A methionine sits on a strand at the heart of this site, with an isoleucine and a valine nearby and acidic side chains along one edge. It belongs to the target, a DUF5335 family protein from Alteromonadaceae, possibly shown as a single domain. The binder is a nanobody. No design here has been made or assayed, so every structure and every effect on binding is a prediction.

Target sequence: MTTHKIEKKHWQDYFDGLSKQFSGRRIEIEVDSLQIGSQVVAKSILLTGIMFDSKDNSLEIITPDLVHTIKDPDSIYVDVDNGILKHIAIKSDETGGEQIIKFIPPLSLTFIK

Starting nanobody: DVQLQASGGGSVQAGGSLRLSCVASQNIFSSNYPGWYRQVPGSQRERVALIYKDRIIYAGSVEGRFTISRDNAKNSIYLQMNNLKPEDSAVYYCRANSGGIYWGQGTQVTVSS

Predicted starting complex, target first:
Amino acid sequence: MTTHKIEKKHWQDYFDGLSKQFSGRRIEIEVDSLQIGSQVVAKSILLTGIMFDSKDNSLEIITPDLVHTIKDPDSIYVDVDNGILKHIAIKSDETGGEQIIKFIPPLSLTFIK
Amino acid sequence: DVQLQASGGGSVQAGGSLRLSCVASQNIFSSNYPGWYRQVPGSQRERVALIYKDRIIYAGSVEGRFTISRDNAKNSIYLQMNNLKPEDSAVYYCRANSGGIYWGQGTQVTVSS
């Protein structure tokens, strides 16, 4: 069992810390919702930052080409096994949807448990 | 038609300082997420410093030593690089987006021990 929920009060600090560790990591973004089904919206894109904006209540996934914005996340889960982060799942109860950020390859963490 | 001109690279001894400048031909840094990236041959281009909204993201390896800044009146961003180490040797690129993706031509930084 490697998946755990990050409490909202820790989202900003968690993603700020994480952003210091991926200085050349690629990701895949999958969007699943009842309205549009399952779609891969980005395949193997360079990740340059992840940031929770408490003012806008949004998770911002920053790439060299664009920013992918996830508004009003209700819960965020991370899949970490032995210090290796495989994916982040962001759920939105309002739409019944989920967005999954997969690290390619999985990311070795040095100071995030 | 936007042009980015990077300058300020060069050779320096370990422990030294350099200041990189990137001047845009138009006002493009005020409303996007400009940044400095670096690349050594054979590796992916990595984010060194990025401005997004009211936040700045640094690579962990440069935090406390490098400072990104922006002067919108001069259409410029800067990277102050202090306490340079041989592992900081790379070609440094500035980047912005405004109706398209714009990269500077790069400026070589070489740090000798």

Numbering runs sequentially along each chain and follows no antibody scheme. All mutations are in the binder, and each mutant is compared with the parent sequence, the best design up to that point.

## Mutant 1: K53Y/I101V

Q: K53, in CDR2, forms salt bridges with target D53, D56 and E60, while I101, in CDR3, rests against target D65. How does K53Y/I101V compare?

A: It scores below the parent sequence, which stays. No reliable pose emerges. Tyrosine removes a positive charge from an acidic cluster, a likely cost, though the smaller valine may also contribute.

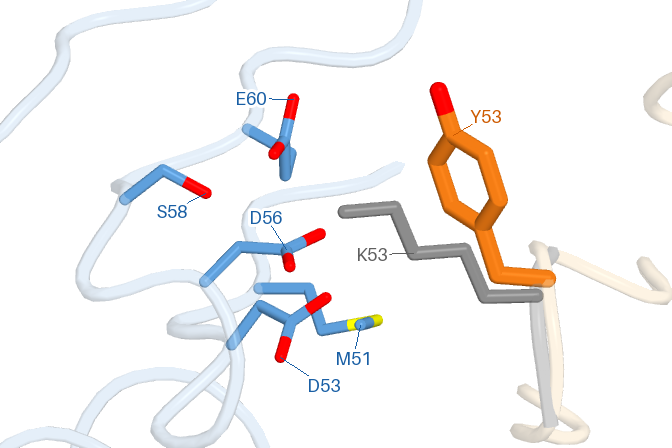
K53Y overlaid on the parent pose near target D53, D56 and E60, with the old side chain gray, the new one orange and target residues blue. The close-ups each come from a single predicted structure, whose polar contacts are dashed; the text counts only contacts that most of the models share.

## Mutant 2: Y33R

Q: Y33, in CDR1, lies against target I62, L66 and V67 and hydrogen bonds to the backbone of T63 and L66. What does Y33R do?

A: The mutant scores below the parent sequence and is dropped, with its placement on the target uncertain. Arginine can donate hydrogen bonds, but its flexible, charged side chain probably covers this nonpolar patch poorly.

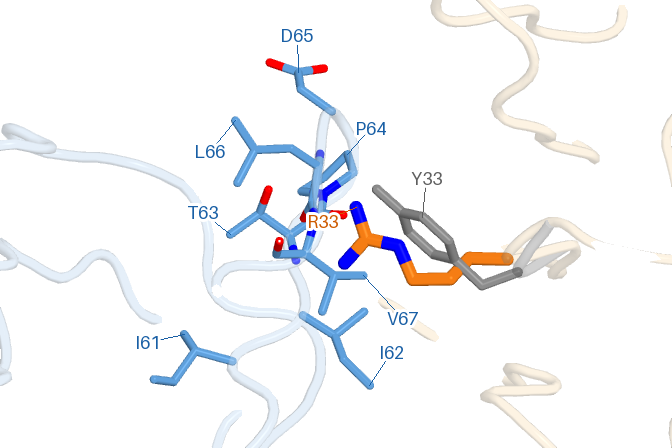
Y33R overlaid on the parent pose near target I62, T63, L66 and V67.

## Mutant 3: K53N/A59W

Q: K53 pairs with the target's acidic cluster, and A59, also in CDR2, only grazes target K20. What comes of K53N/A59W?

A: Scoring below the parent sequence, this pair is discarded. It has no dependable pose. Neutral asparagine cannot replace the salt bridges, and tryptophan adds considerable bulk at the rim, so either could be responsible.

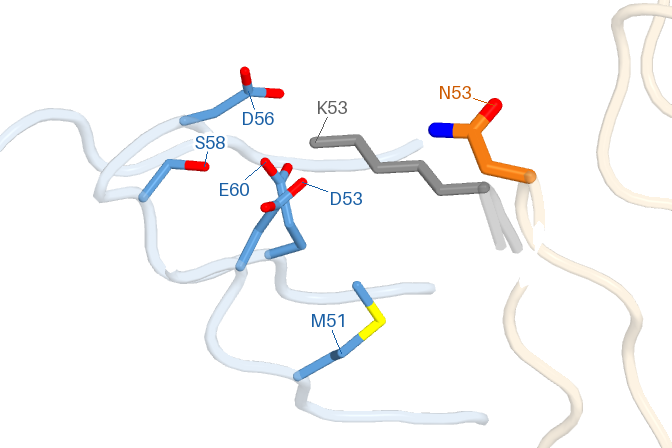
K53N overlaid on the parent pose near target D53, D56 and E60.

## Mutant 4: R55K/R95K

Q: R55, in CDR2, touches target Q12 and M51, forms a salt bridge with D16 and hydrogen bonds to the F52 backbone. R95, in CDR3, touches target P64 and bonds to its backbone. How does R55K/R95K fare?

A: The parent sequence stays, as the mutant scores below it and lacks a trustworthy pose. Lysine keeps the charge but loses the broad guanidinium group, which may be what lets R55 reach an acid and a backbone together. The two mutations cannot be judged separately.

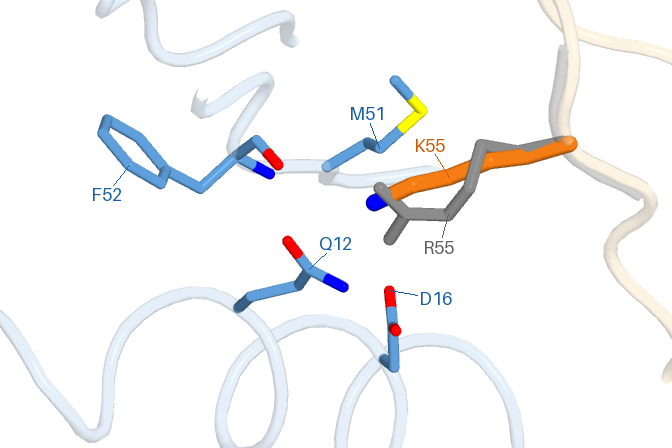
R55K overlaid on the parent pose near target Q12, D16, M51 and F52.

## Mutant 5: R95S

Q: R95 leans on target P64 and hydrogen bonds to its backbone. What happens with R95S alone?

A: It scores above the parent sequence and takes its place. S95 makes no lasting contact with the target, but binder N97 now hydrogen bonds to the P64 backbone. Removing the long side chain may let CDR3 settle against this loop, with asparagine taking over the bond.

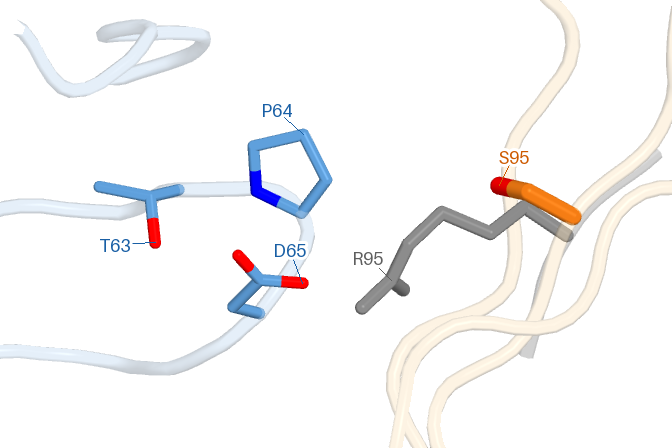
R95S beside target T63, P64 and D65.

## Mutant 6: Y33L/Y52I

Q: In the current parent sequence, Y33 contacts target I62 and V67. Y52, in CDR2, covers target M51, E60, I62 and V67 and hydrogen bonds to E60. Where does Y33L/Y52I land?

A: Far below the parent sequence, so neither mutation is kept. The prediction finds no convincing pose. Both replacements are hydrophobic, but they give up flat rings and hydroxyls, suggesting that nonpolar character alone is insufficient at one or both positions.

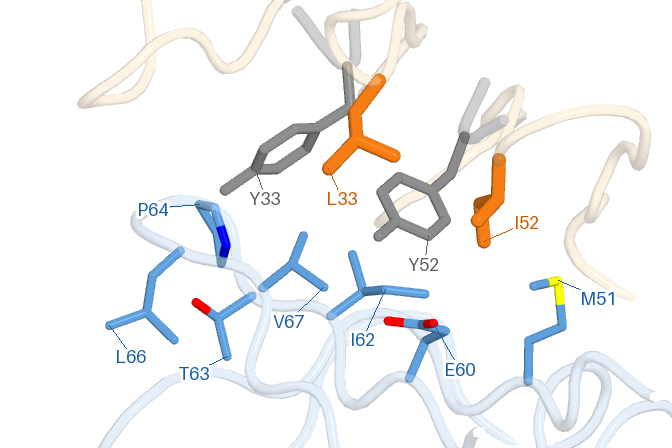
Y33L/Y52I near target M51, E60, I62 and V67.

## Mutant 7: Y58D/I101R

Q: Y58, in CDR2, brushes target S19 and K20, and I101 now has only slight contact with target D65. What is the effect of Y58D/I101R?

A: This mutant scores above the parent sequence, and both mutations are carried forward. D58 forms a salt bridge with target K20, and R101 forms one with target D65. Binder K53 gains contact with target M51, while binder E63 loses its own bridge to K20. Turning marginal contacts into charge pairs plausibly helps, though neither mutation can be credited alone.

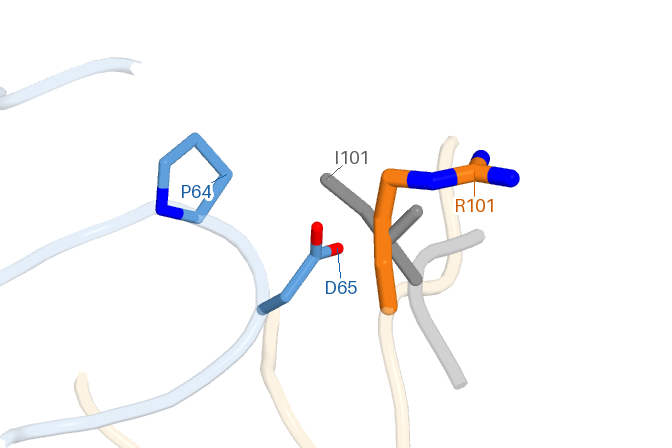
I101R beside target P64 and D65.

## Mutant 8: K53H/I57E

Q: K53 touches target M51 and bridges to D53, D56 and E60. I57, in CDR2, skims target S19, T48, M51 and I62. How does K53H/I57E do?

A: It scores far below the parent sequence and is set aside, with no well-defined pose. Histidine is shorter than lysine and mostly neutral, while glutamate brings a charge toward largely nonpolar neighbors. Both are plausible penalties.

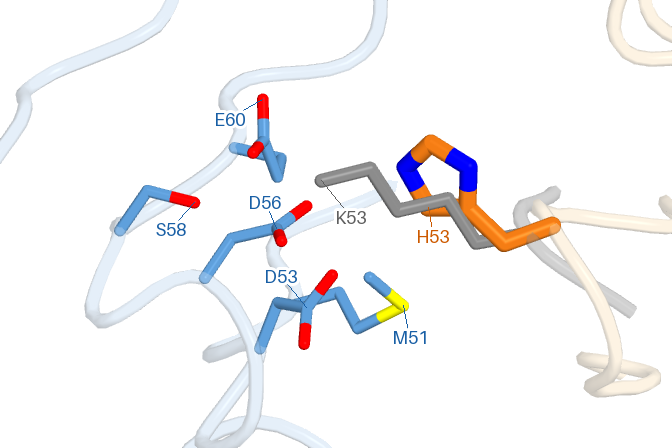
K53H overlaid on the parent pose near target M51, D53, D56 and E60.

## Mutant 9: Y33N/R55K

Q: Y33 now lies against target I62, P64, L66 and V67 and bonds to the T63 and L66 backbone. R55 holds target Q12, D16, M51 and F52. What follows from Y33N/R55K?

A: The score falls far below that of the parent sequence, which is retained. The binding mode is unresolved. Asparagine is probably too small to cover the patch, and lysine may not reproduce arginine's reach, but their shares are unknown.

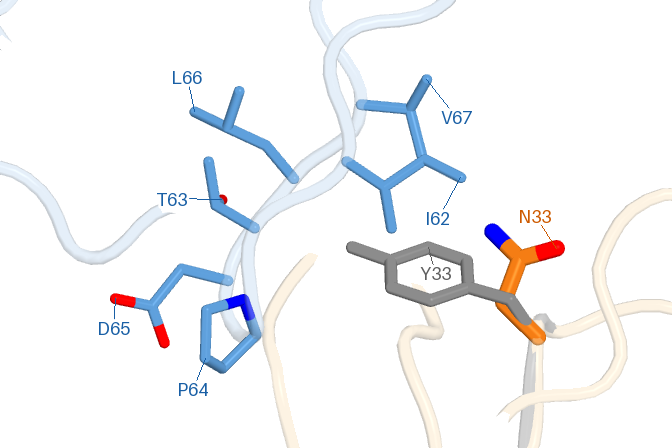
Y33N overlaid on the parent pose near target I62, T63, P64, L66 and V67.

## Mutant 10: Y33F

Q: Y33 combines ring contacts with hydrogen bonds to the backbone of target T63 and L66. Y33F removes only its hydroxyl. How does it compare?

A: Y33F scores far below the parent sequence and is not kept. No reliable pose remains. Since nothing else changes, the likely lesson is that the ring needs a polar group to engage the target backbone.

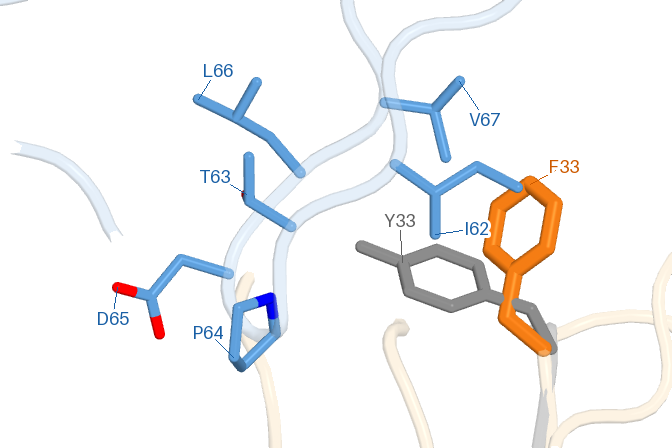
Y33F overlaid on the parent pose near target I62, T63, L66 and V67.

## Mutant 11: L50F/Y52R

Q: L50, in CDR2, touches target I62. Y52 spans target M51, I62 and V67 and hydrogen bonds to E60. What does L50F/Y52R bring?

A: It scores far below the parent sequence, which stands. F50 spreads over target T48, G49, M51 and I62, and R52 forms a salt bridge with E60 while keeping M51 and I62 but losing V67. Elsewhere, binder I57 and R101 gain contact with target M51 and P64, respectively, while binder R47 and K53 lose target S23 and M51. These contacts do not explain so large a drop, although burying a charge in place of the tyrosine ring could be costly.

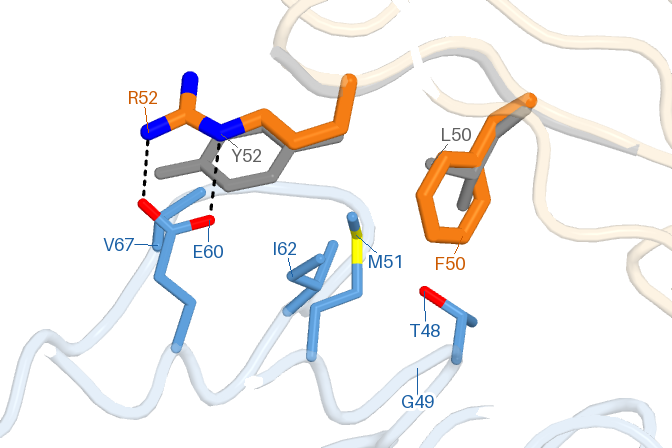
L50F/Y52R near target T48, G49, M51, E60, I62 and V67.

## Mutant 12: D58E/N97S

Q: D58 pairs with target K20, and N97, in CDR3, hydrogen bonds to the backbone of target P64 and D65. How does D58E/N97S turn out?

A: With a score far below the parent sequence and no credible pose, it is dropped. Glutamate preserves the charge, so suspicion falls more on serine, which may be too short to reach the loop. This pair alone cannot settle the matter.

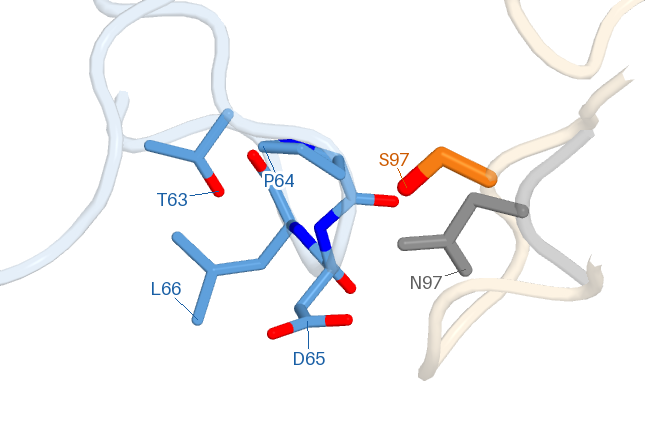
N97S overlaid on the parent pose near target P64 and D65.

## Mutant 13: Y52F/R55K

Q: Y52 hydrogen bonds to target E60, and R55 links target D16 with the F52 backbone. Both touch target M51. What is the result of Y52F/R55K?

A: The parent sequence remains, with this mutant scoring far below it. Its placement is unclear. Phenylalanine cannot make the E60 hydrogen bond and lysine offers fewer donors than arginine, so either modest change may remove a needed polar contact.

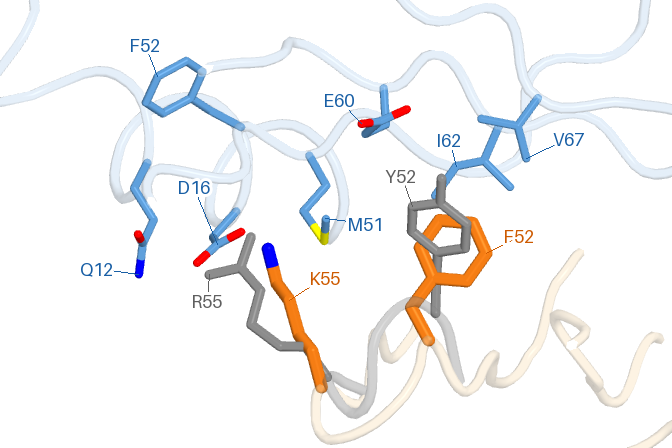
Y52F/R55K overlaid on the parent pose near target D16, M51, F52 and E60.

## Mutant 14: K53R/R55T

Q: K53 forms salt bridges with target D53, D56 and E60, and R55 forms one with target D16. How does K53R/R55T perform?

A: It scores far below the parent sequence and goes no further. No pose is predicted with confidence. Short, neutral threonine cannot keep the D16 bridge, which may suffice to explain the drop and leaves arginine's fit at binder position 53 unknown.

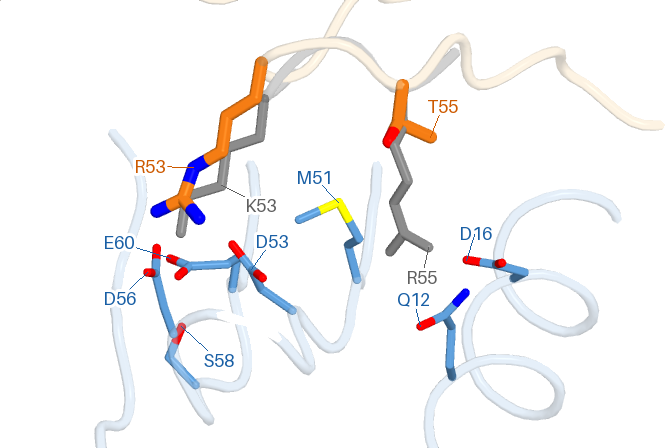
K53R/R55T overlaid on the parent pose near target D16, D53, D56 and E60.

## Mutant 15: Y33W/D58Q

Q: Y33 covers target I62, P64, L66 and V67 and bonds to the T63 and L66 backbone, while D58 pairs with target K20. What happens with Y33W/D58Q?

A: The pair scores above the parent sequence and replaces it. W33 lies on target I62, L66 and V67 and keeps the T63 backbone bond, plausibly because tryptophan, like tyrosine, is an aromatic with a hydrogen bond donor. Q58 only grazes target S19 and K20, but binder E63 regains its salt bridge to K20. Binder R101 gains a bond to the target P64 backbone, and binder L50 loses contact with target I62. Either mutation could account for the gain.

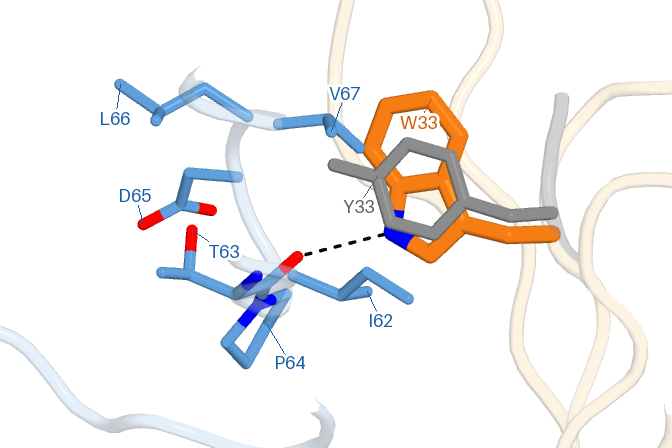
Y33W beside target I62, T63, L66 and V67.

## Mutant 16: N97S

Q: N97 hydrogen bonds to the backbone of target P64 and D65. What does N97S do by itself?

A: It scores far below the parent sequence, so asparagine stays. S97 loses the backbone bonds and has only faint contact with P64 and D65. Binder W33 picks up target D65 and binder L50 picks up target T48, while binder R47 loses target S23. The longer amide appears necessary to reach the loop, which could also explain mutant 12.

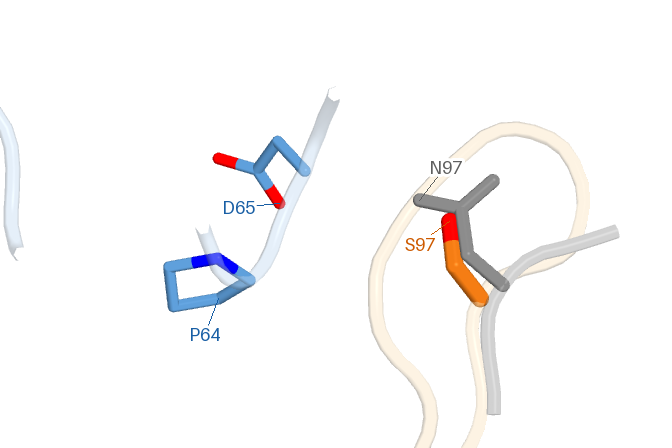
N97S beside target P64 and D65.

## What the target wants

The best design overall is mutant 15, which differs from the start by Y33W/Y58Q/R95S/I101R. It scores far above the starting nanobody, and its predicted interface carries moderate confidence.

Final sequence: DVQLQASGGGSVQAGGSLRLSCVASQNIFSSNWPGWYRQVPGSQRERVALIYKDRIIQAGSVEGRFTISRDNAKNSIYLQMNNLKPEDSAVYYCSANSGGRYWGQGTQVTVSS

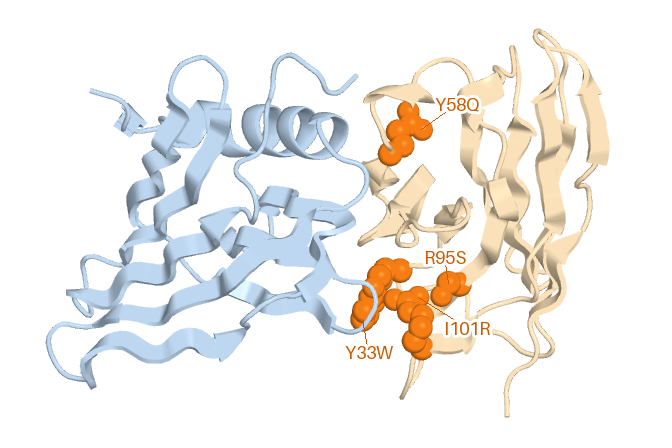
The final complex, with the target pale blue, the binder pale orange and the side chains that differ from the start shown as orange spheres.

The predictions favor aromatics with hydrogen bond donors over the target's M51, I62 and V67 patch: tryptophan or tyrosine at binder position 33, and tyrosine at 52. They also favor keeping binder K53 against target D53, D56 and E60, and binder R55 against target D16. The evidence for 52, 53 and 55 is less direct, since each changes only alongside another mutation.

At the target's P64 loop, the predictions favor asparagine at binder position 97 and a small residue, serine, at 95. Arginine at 101 accompanies a gain and ends up bonded to the P64 backbone. In the binder framework, E46, R47, G60 and E63 hold the target's S19 to S23 stretch, though none is mutated. Binder position 58 seems not to need a charge when E63 pairs with target K20.

The changes to avoid, by these predictions, are removing the ring or its donor at binder position 33, shortening N97, and stripping positive charge from the CDR2 residues that face the target's acids.